Researcher: The target is an Smr domain-containing protein from the Bacteroidota/Chlorobiota group. Its site spans a loop, a helix and a strand.

Target: MLRRPTLTDDGRAVTLDLHGARIAEAEHLARRAAQEASGAGRSTLRIVHGASTTDWDGGNRTVKTALLDLLDSGALDAWVASEHLTEGAMLLGLSASGAPDRRRLTIGDL

Starting nanobody: DVQLVESGGGLVQPGGSLRLSCAASGFTSSIAQMGWFRQAPGKEREFIGAILLRSGLTYYEVSEKGRFTISRDNSKNTLYLQMNSLRPEDTAVYYCAAKDYYYDGSFKTYWGQGTLVTVSS

The two are predicted to dock like this:
């Protein structure tokens, strides 16, 4: 079974698991998840990208490196107020944008 | 061209601390990250951690568990690695690295020459 990205939403926190994503897909999903979770009034977005050190030895980026670059560039600043980085994931505190939406987000919304 | 020169290595007793420095020159605005690696005798080179140059955010290999801290001095273009609670297994040559991105998303990594850290009683 091919692993594909997933999203779960408990009404307060969103988790985006990027296992199986290619880099361009991961960048797209991360941006869309930040936008949609912020717009739905969620407090946090957790993006799971895995830990990889091989992104320094070759000429190719990994999902982890691409997401760190995306965050560092300021591309998510409209929706993200704070960041906590760990080995395999980033926890993003989202900017408030209104009352929480009762409808749970799904991966199909991205 | 980017040049990286490490310093601060040496002999230290177990439980001790050491701060390594990496002097960087020839940087362009396309250098996005700097990091620290180490290589113990007979082992593959191991990632320690990195800093994102624009934001200042850091991330680390989980095995370091808070003993090592990366920082930089923007005014001197210098990267630091603070190592605390050193153990004999931390004995290695320590390398500074910088990642330079091209517009197409590919990258080139620049490496320093390394500085030897020996932890021995």
């Amino acid at each position: 079974m091919l692993r594909r990205p997933t999203l779960t939403d408990d009404g307060r926190a969103v988790t985006l698991d990027l296992h199986g994503a290619r880099i361009a897909e991961a960048e797209h999903l991360a941006r869309r998840a930040a936008q949609e979770a912020s717009g739905a009034g969620r407090s946090t977005l957790r993006i799971v990208h895995g830990a990889s050190t091989t992104d320094w030895d070759g000429g190719n980026r990994t999902v982890k490196t691409a997401l760190l670059d995306l965050l560092d560039s300021g591309a998510l600043d409209a929706w993200v107020a704070s960041e906590h980085l760990t080995e395999g994931a980033m926890l993003l505190g989202l900017s408030a944008s209104g009352a929480p939406d009762r409808r749970r987000l799904t991966i199909g919304d991205l | 061209d980017v040049q990286l020169v490490e310093s601060g290595g040496g002999l230290v007793q177990p439980g001790g601390s050491l701060r390594l420095s990496c002097a960087a020159s020839g940087f362009t605005s396309s250098i996005a990250q700097m990091g620290w690696f180490r290589q113990a005798p007979g082992k593959e080179r191991e990632f320690i951690g990195a800093i994102l140059l624009r934001s200042g955010l850091t991330y680390y290999e989980v095995s370091e568990k808070g003993r090592f801290t990366i920082s930089r001095d923007n005014s001197k273009n210098t990267l630091y690695l603070q190592m605390n609670s050193l153990r004999p297994e931390d004995t290695a040559v320590y390398y500074c690295a910088a990642k330079d991105y091209y517009y197409d998303g590919s990258f080139k990594t620049y490496w320093g020459q390394g500085t030897l850290v020996t932890v021995s009683s």

Modeller: All structures and binding outcomes here are computed predictions, not assay results. Numbering is sequential along each chain, with no antibody scheme, and residues are the binder's unless marked as the target's.

Researcher: Round one is Y101E/F107K, in CDR3. Y101 touches target R61 and D69, while F107 lies along the target's D55–R61 loop. What happens?

Modeller: The pair is expected to reduce affinity, so the start remains the baseline. No reliable pose emerges; losing two aromatic rings probably costs packing.

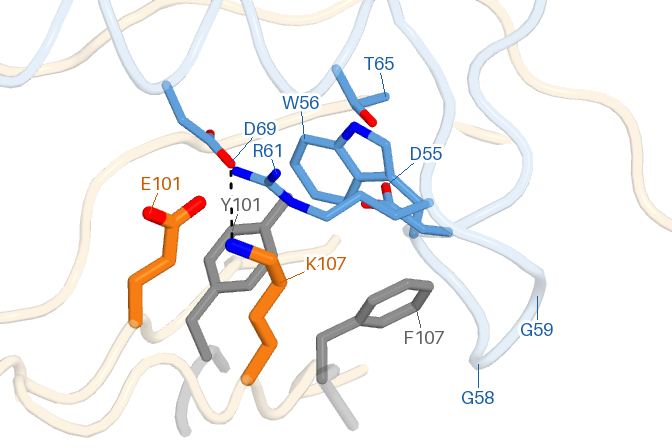
Y101E/F107K near target W56, R61 and D69, with old side chains gray, new ones orange and target residues blue. Here and below, any dashes link polar atoms that lie close in one sampled model; only those that persist from model to model count as bonds in the text.

Researcher: And S55R/Y59L, in CDR2? S55 hydrogen-bonds to target D72, and Y59 rests against target K64 and L68.

Modeller: This variant is predicted to bind more weakly. Its placement is uncertain, but arginine may not fit where serine bonds, and leucine covers less than tyrosine.

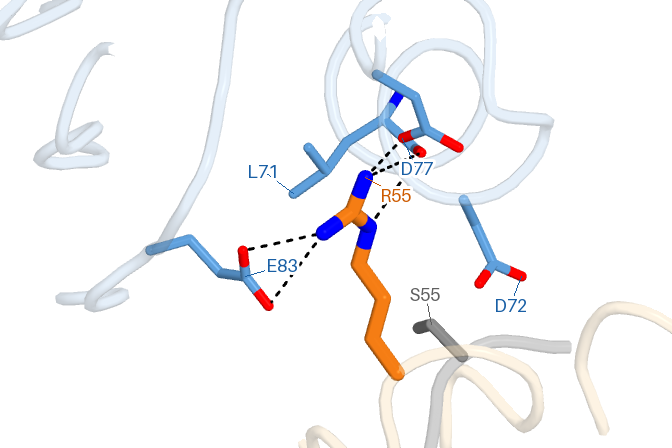
S55R near target L71, D72 and E83.

Researcher: What about K99M/F107Y? K99 touches target W56 and bonds to target D55's backbone, in the loop F107 covers.

Modeller: The modelled interface improves, making this the baseline. M99 packs against target W56 and T65, and Y107 adds hydrogen bonds to the backbone of target T54 and D55. Either may outweigh R45's lost salt bridge to target D57.

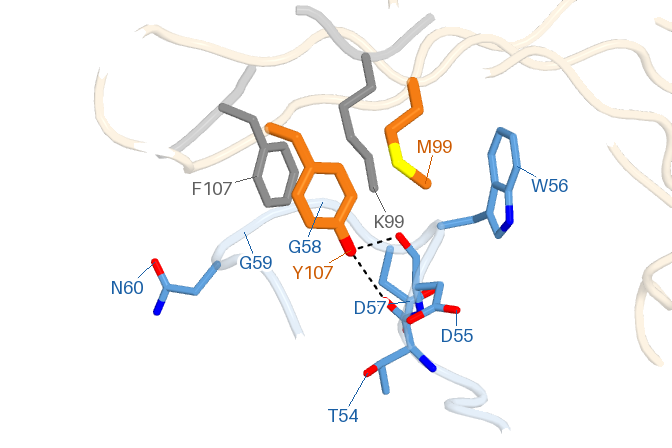
K99M/F107Y near target T54, D55 and W56.

Researcher: Then L53G/T109V? L53 grazes target D72, while T109 touches target W56 and bonds to its backbone.

Modeller: These are expected to enhance affinity, and both join the baseline. V109 keeps the packing without the bond, while Y107 loses contacts with target T54 and W56. Valine may suit the tryptophan better, though removing leucine could also contribute.

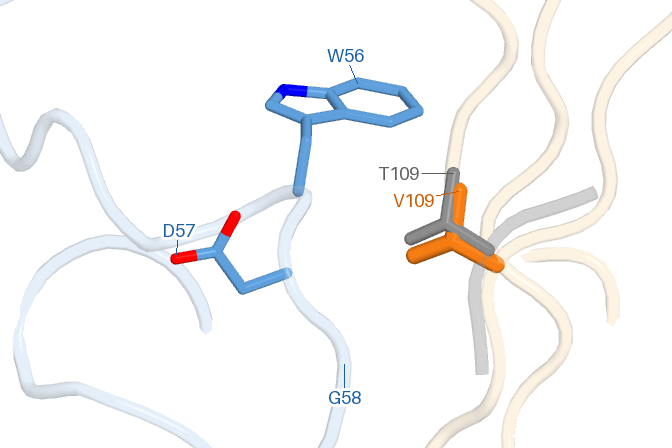
T109V near target W56, D57 and G58.

Researcher: How does Q33Y/Y107L fare? Q33, in CDR1, touches target W56, and Y107 lines the target loop.

Modeller: Predicted affinity is about unchanged, so the baseline stays. Y33 gains hydrogen bonds to target T65 and D69, while L107 lacks the bond to target D55. Gain and loss may cancel.

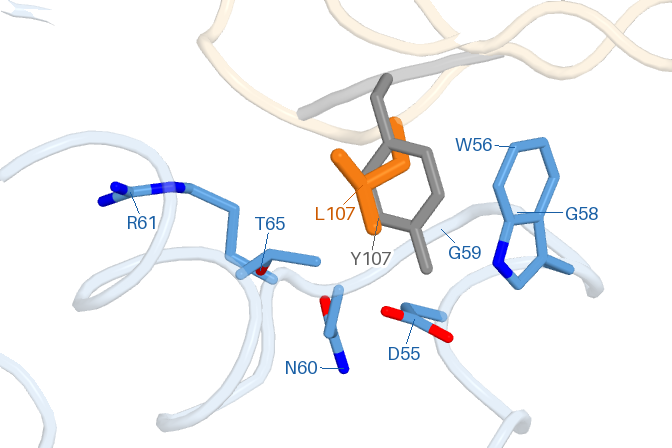
Y107L near target D55, G59 and R61.

Researcher: And G56H/L57F? G56 skims target D72, and L57 sits against target L71, E83 and L85.

Modeller: They are expected to hurt badly. Without a dependable pose, crowding by the two rings is only a guess.

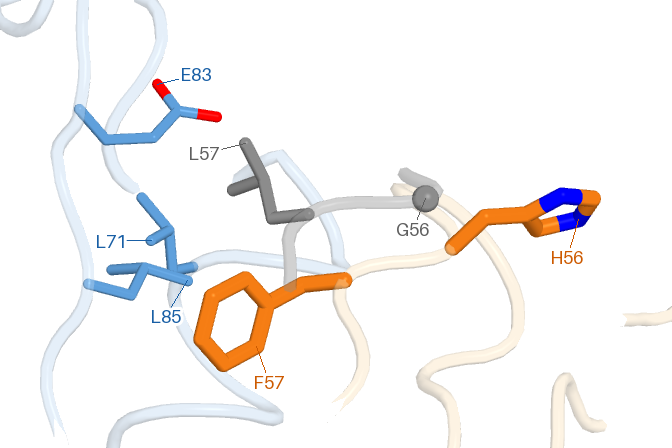
G56H/L57F near target L71, E83 and L85.

Researcher: What of G35Y/Y107R? G35 has marginal contact with target W56, and Y107 bonds to target D55's backbone.

Modeller: The pair is predicted to destabilize the complex greatly, leaving no clear pose. Tyrosine might crowd target W56, and arginine might repel target R61.

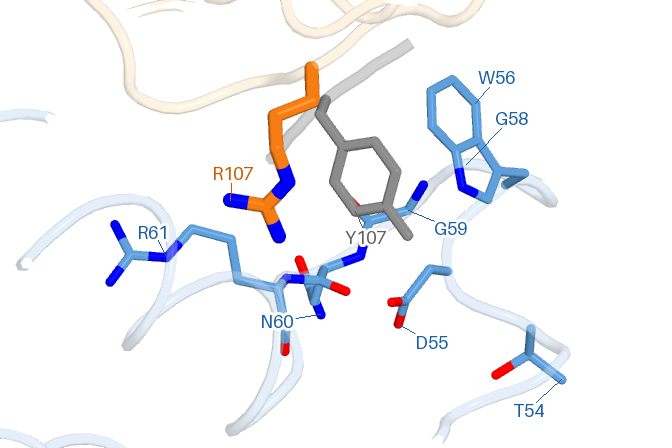
Y107R, laid onto the baseline pose, near target D55 and R61.

Researcher: Round eight is L52W/G105D. L52 contacts target L68, D72 and L85, and G105 brushes target R61. The result?

Modeller: The modelled interface deteriorates sharply. W52 bonds to target D69 and D105 to target R61's backbone, but R54 and M99 each lose some packing. The bulky tryptophan may disturb its neighbours.

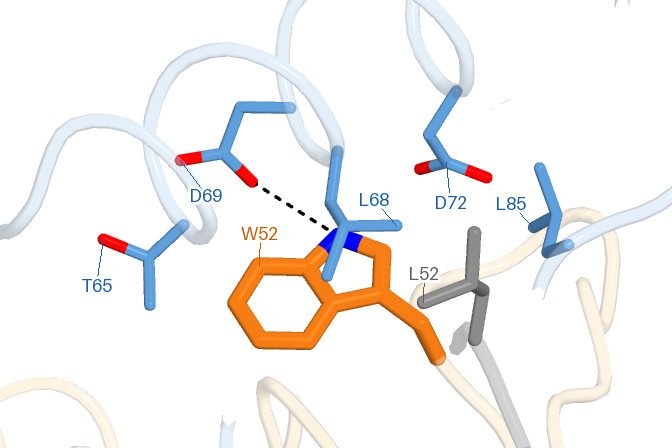
L52W near target L68, D69 and D72.

Researcher: And Q33R/L57F? Q33 meets target W56, while L57 spans target L71, E83 and L85.

Modeller: This is predicted to bind far more weakly, despite R33's salt bridges to target D55 and D69. F57 keeps only target L85, and Y59 loses much of its packing. The new charge pairs apparently cannot compensate.

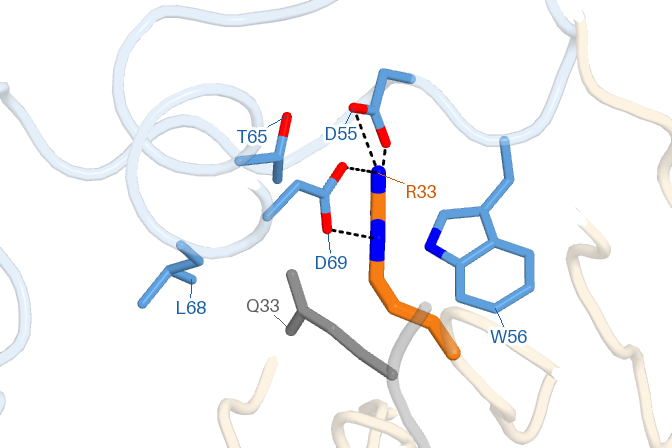
Q33R near target D55, W56 and D69.

Researcher: What about G53N/G105F? These glycines scarcely reach target D72 and R61, respectively.

Modeller: The modelled interface holds steady, and neither substitution is kept. N53 stays peripheral, while F105 leans on target R61 and M99 loses target D55, perhaps an even trade.

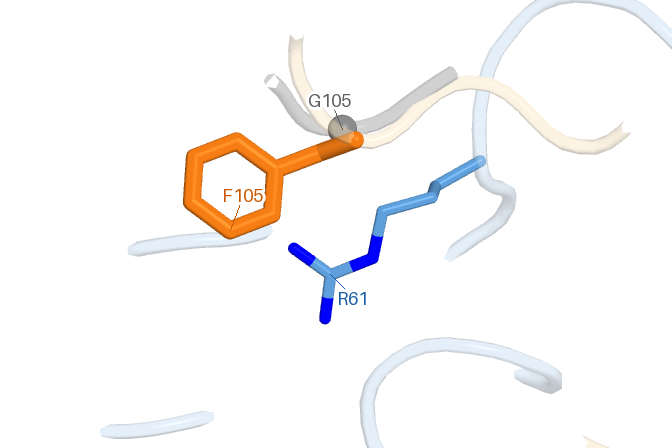
G105F near target R61.

Researcher: Then Y101I/Y103S? Y101 hydrogen-bonds to target R61 and D69, whereas Y103 has no lasting contact.

Modeller: Expected affinity is much the same, and the baseline stands. I101 only grazes target D69, S103 stays clear, and Y59 gains target E87. Y101's bonds therefore seem dispensable.

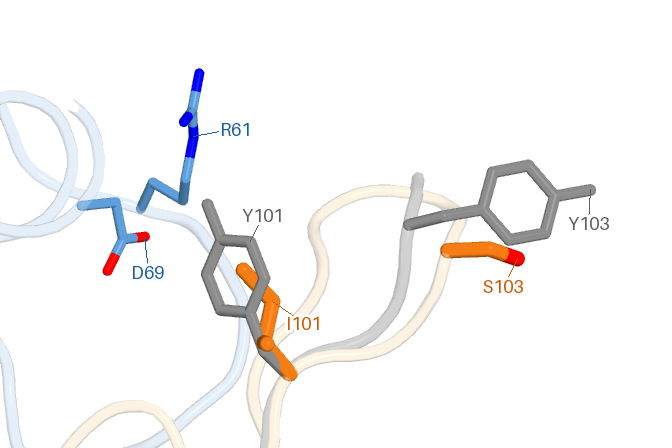
Y101I/Y103S with target R61 and D69.

Researcher: How about Q33V/T58M? Q33 lies against target W56, and T58 just reaches target L85.

Modeller: They are expected to reduce affinity greatly. No trustworthy pose remains, so contacts cannot say which is responsible.

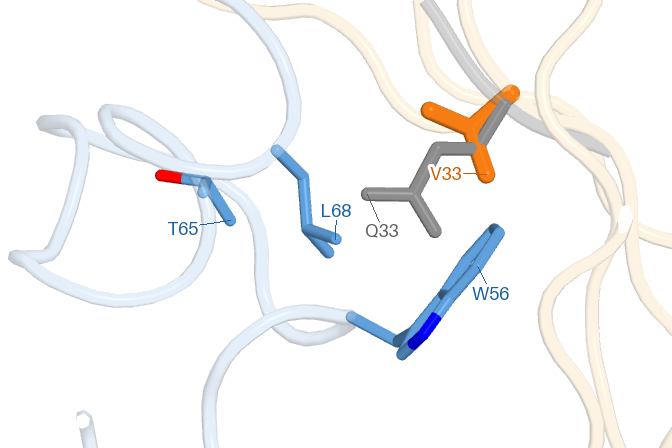
Q33V, laid onto the baseline pose, near target W56, T65 and L68.

Researcher: And Q33L/M99K? Both old residues touch target W56, and M99 also meets target D55 and T65.

Modeller: Much weaker binding is predicted, with no settled pose. Restoring lysine may put charge where nonpolar packing is preferred, but Q33L could matter too.

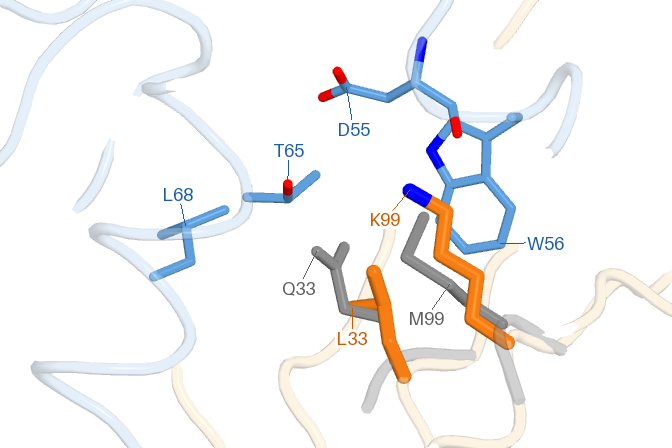
Q33L/M99K, laid onto the baseline pose, near target D55, W56 and T65.

Researcher: What does Y59G/Y101N do? Y59 covers target K64, L68, L85 and T86, and Y101 bonds to target R61 and D69.

Modeller: It is expected to hurt severely, and the binder's placement becomes uncertain. Since position 101 tolerates isoleucine, losing Y59's ring is the likelier cause.

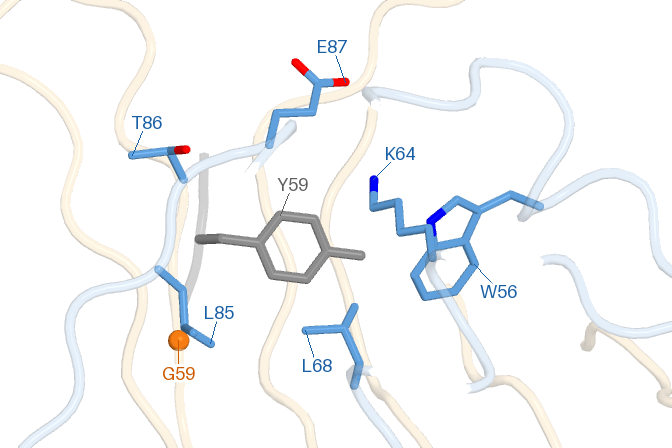
Y59G, laid onto the baseline pose, near target K64, L68 and L85.

Researcher: Then G53R/M99Y? G53 hardly contacts target D72, while M99 nestles against target D55, W56 and T65.

Modeller: The modelled interface deteriorates greatly. R53 bonds to target D72 and Y99 to target D55 and R61, but the pose shifts. F47 leaves target W56 and Y107 loses its bond to target G59, suggesting the larger residues fit poorly.

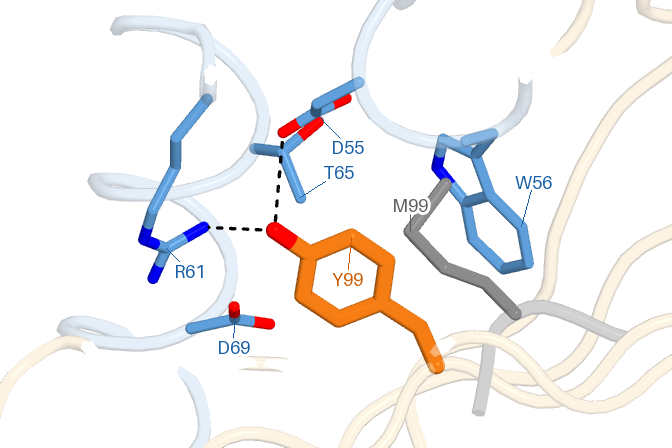
M99Y near target D55, W56 and R61.

Researcher: And L52F/S106K? L52 touches target L68, D72 and L85, and S106 skims target G59.

Modeller: These are predicted to destabilize the complex strongly. K106 stays marginal, F52 loses target L85, and R54 loses its hold on target D72. As with tryptophan, a ring at 52 may displace R54.

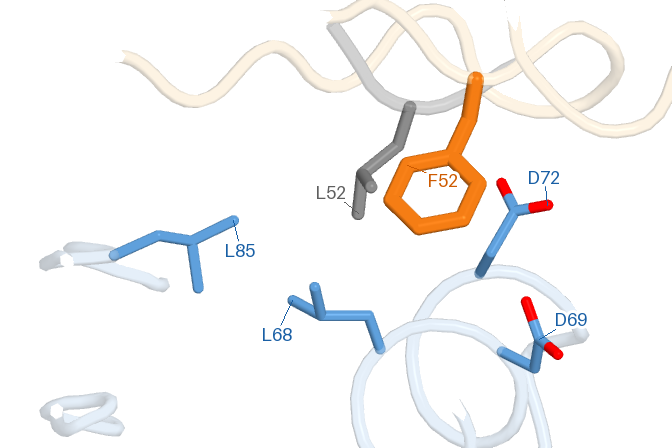
L52F near target L68, D72 and L85.

Researcher: Which design is best overall?

Modeller: The round-four baseline, L53G/K99M/F107Y/T109V. It is predicted to bind far more tightly than the start, with moderate confidence in the modelled interface.

Final sequence: DVQLVESGGGLVQPGGSLRLSCAASGFTSSIAQMGWFRQAPGKEREFIGAILGRSGLTYYEVSEKGRFTISRDNSKNTLYLQMNSLRPEDTAVYYCAAMDYYYDGSYKVYWGQGTLVTVSS

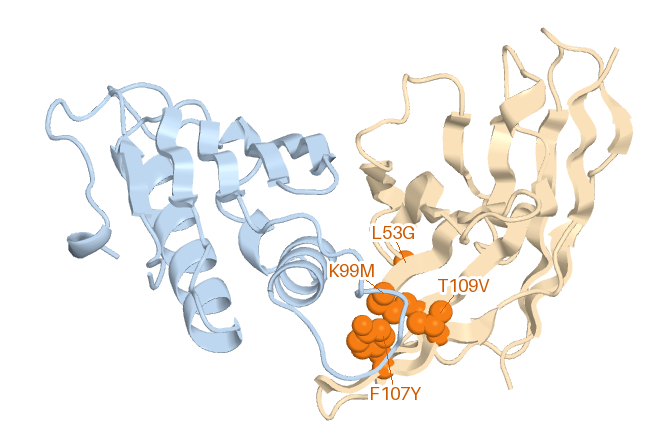
The final complex, with the target pale blue, the binder pale orange and side chains that differ from the start as orange spheres.

Researcher: What does this target want from a binder?

Modeller: The predictions favor largely nonpolar surroundings for target W56, supplied by F37, F47, A50, A97, M99 and V109 alongside Q33. They favor tyrosine at 107 to cover the target loop and bond to its backbone. On the helix and strand, they favor leucines at 52 and 57 and tyrosine at 59, with R54 and S55 bonding to target D72. Positions 101 and 103 look more permissive.

They disfavor rings at 52, 57 and 99, positive charge at 107, and stripping the ring from 59. Extra hydrogen bonds or salt bridges seem not to repay disrupted packing. Because every substitution comes paired with another, these single-position preferences remain inferences.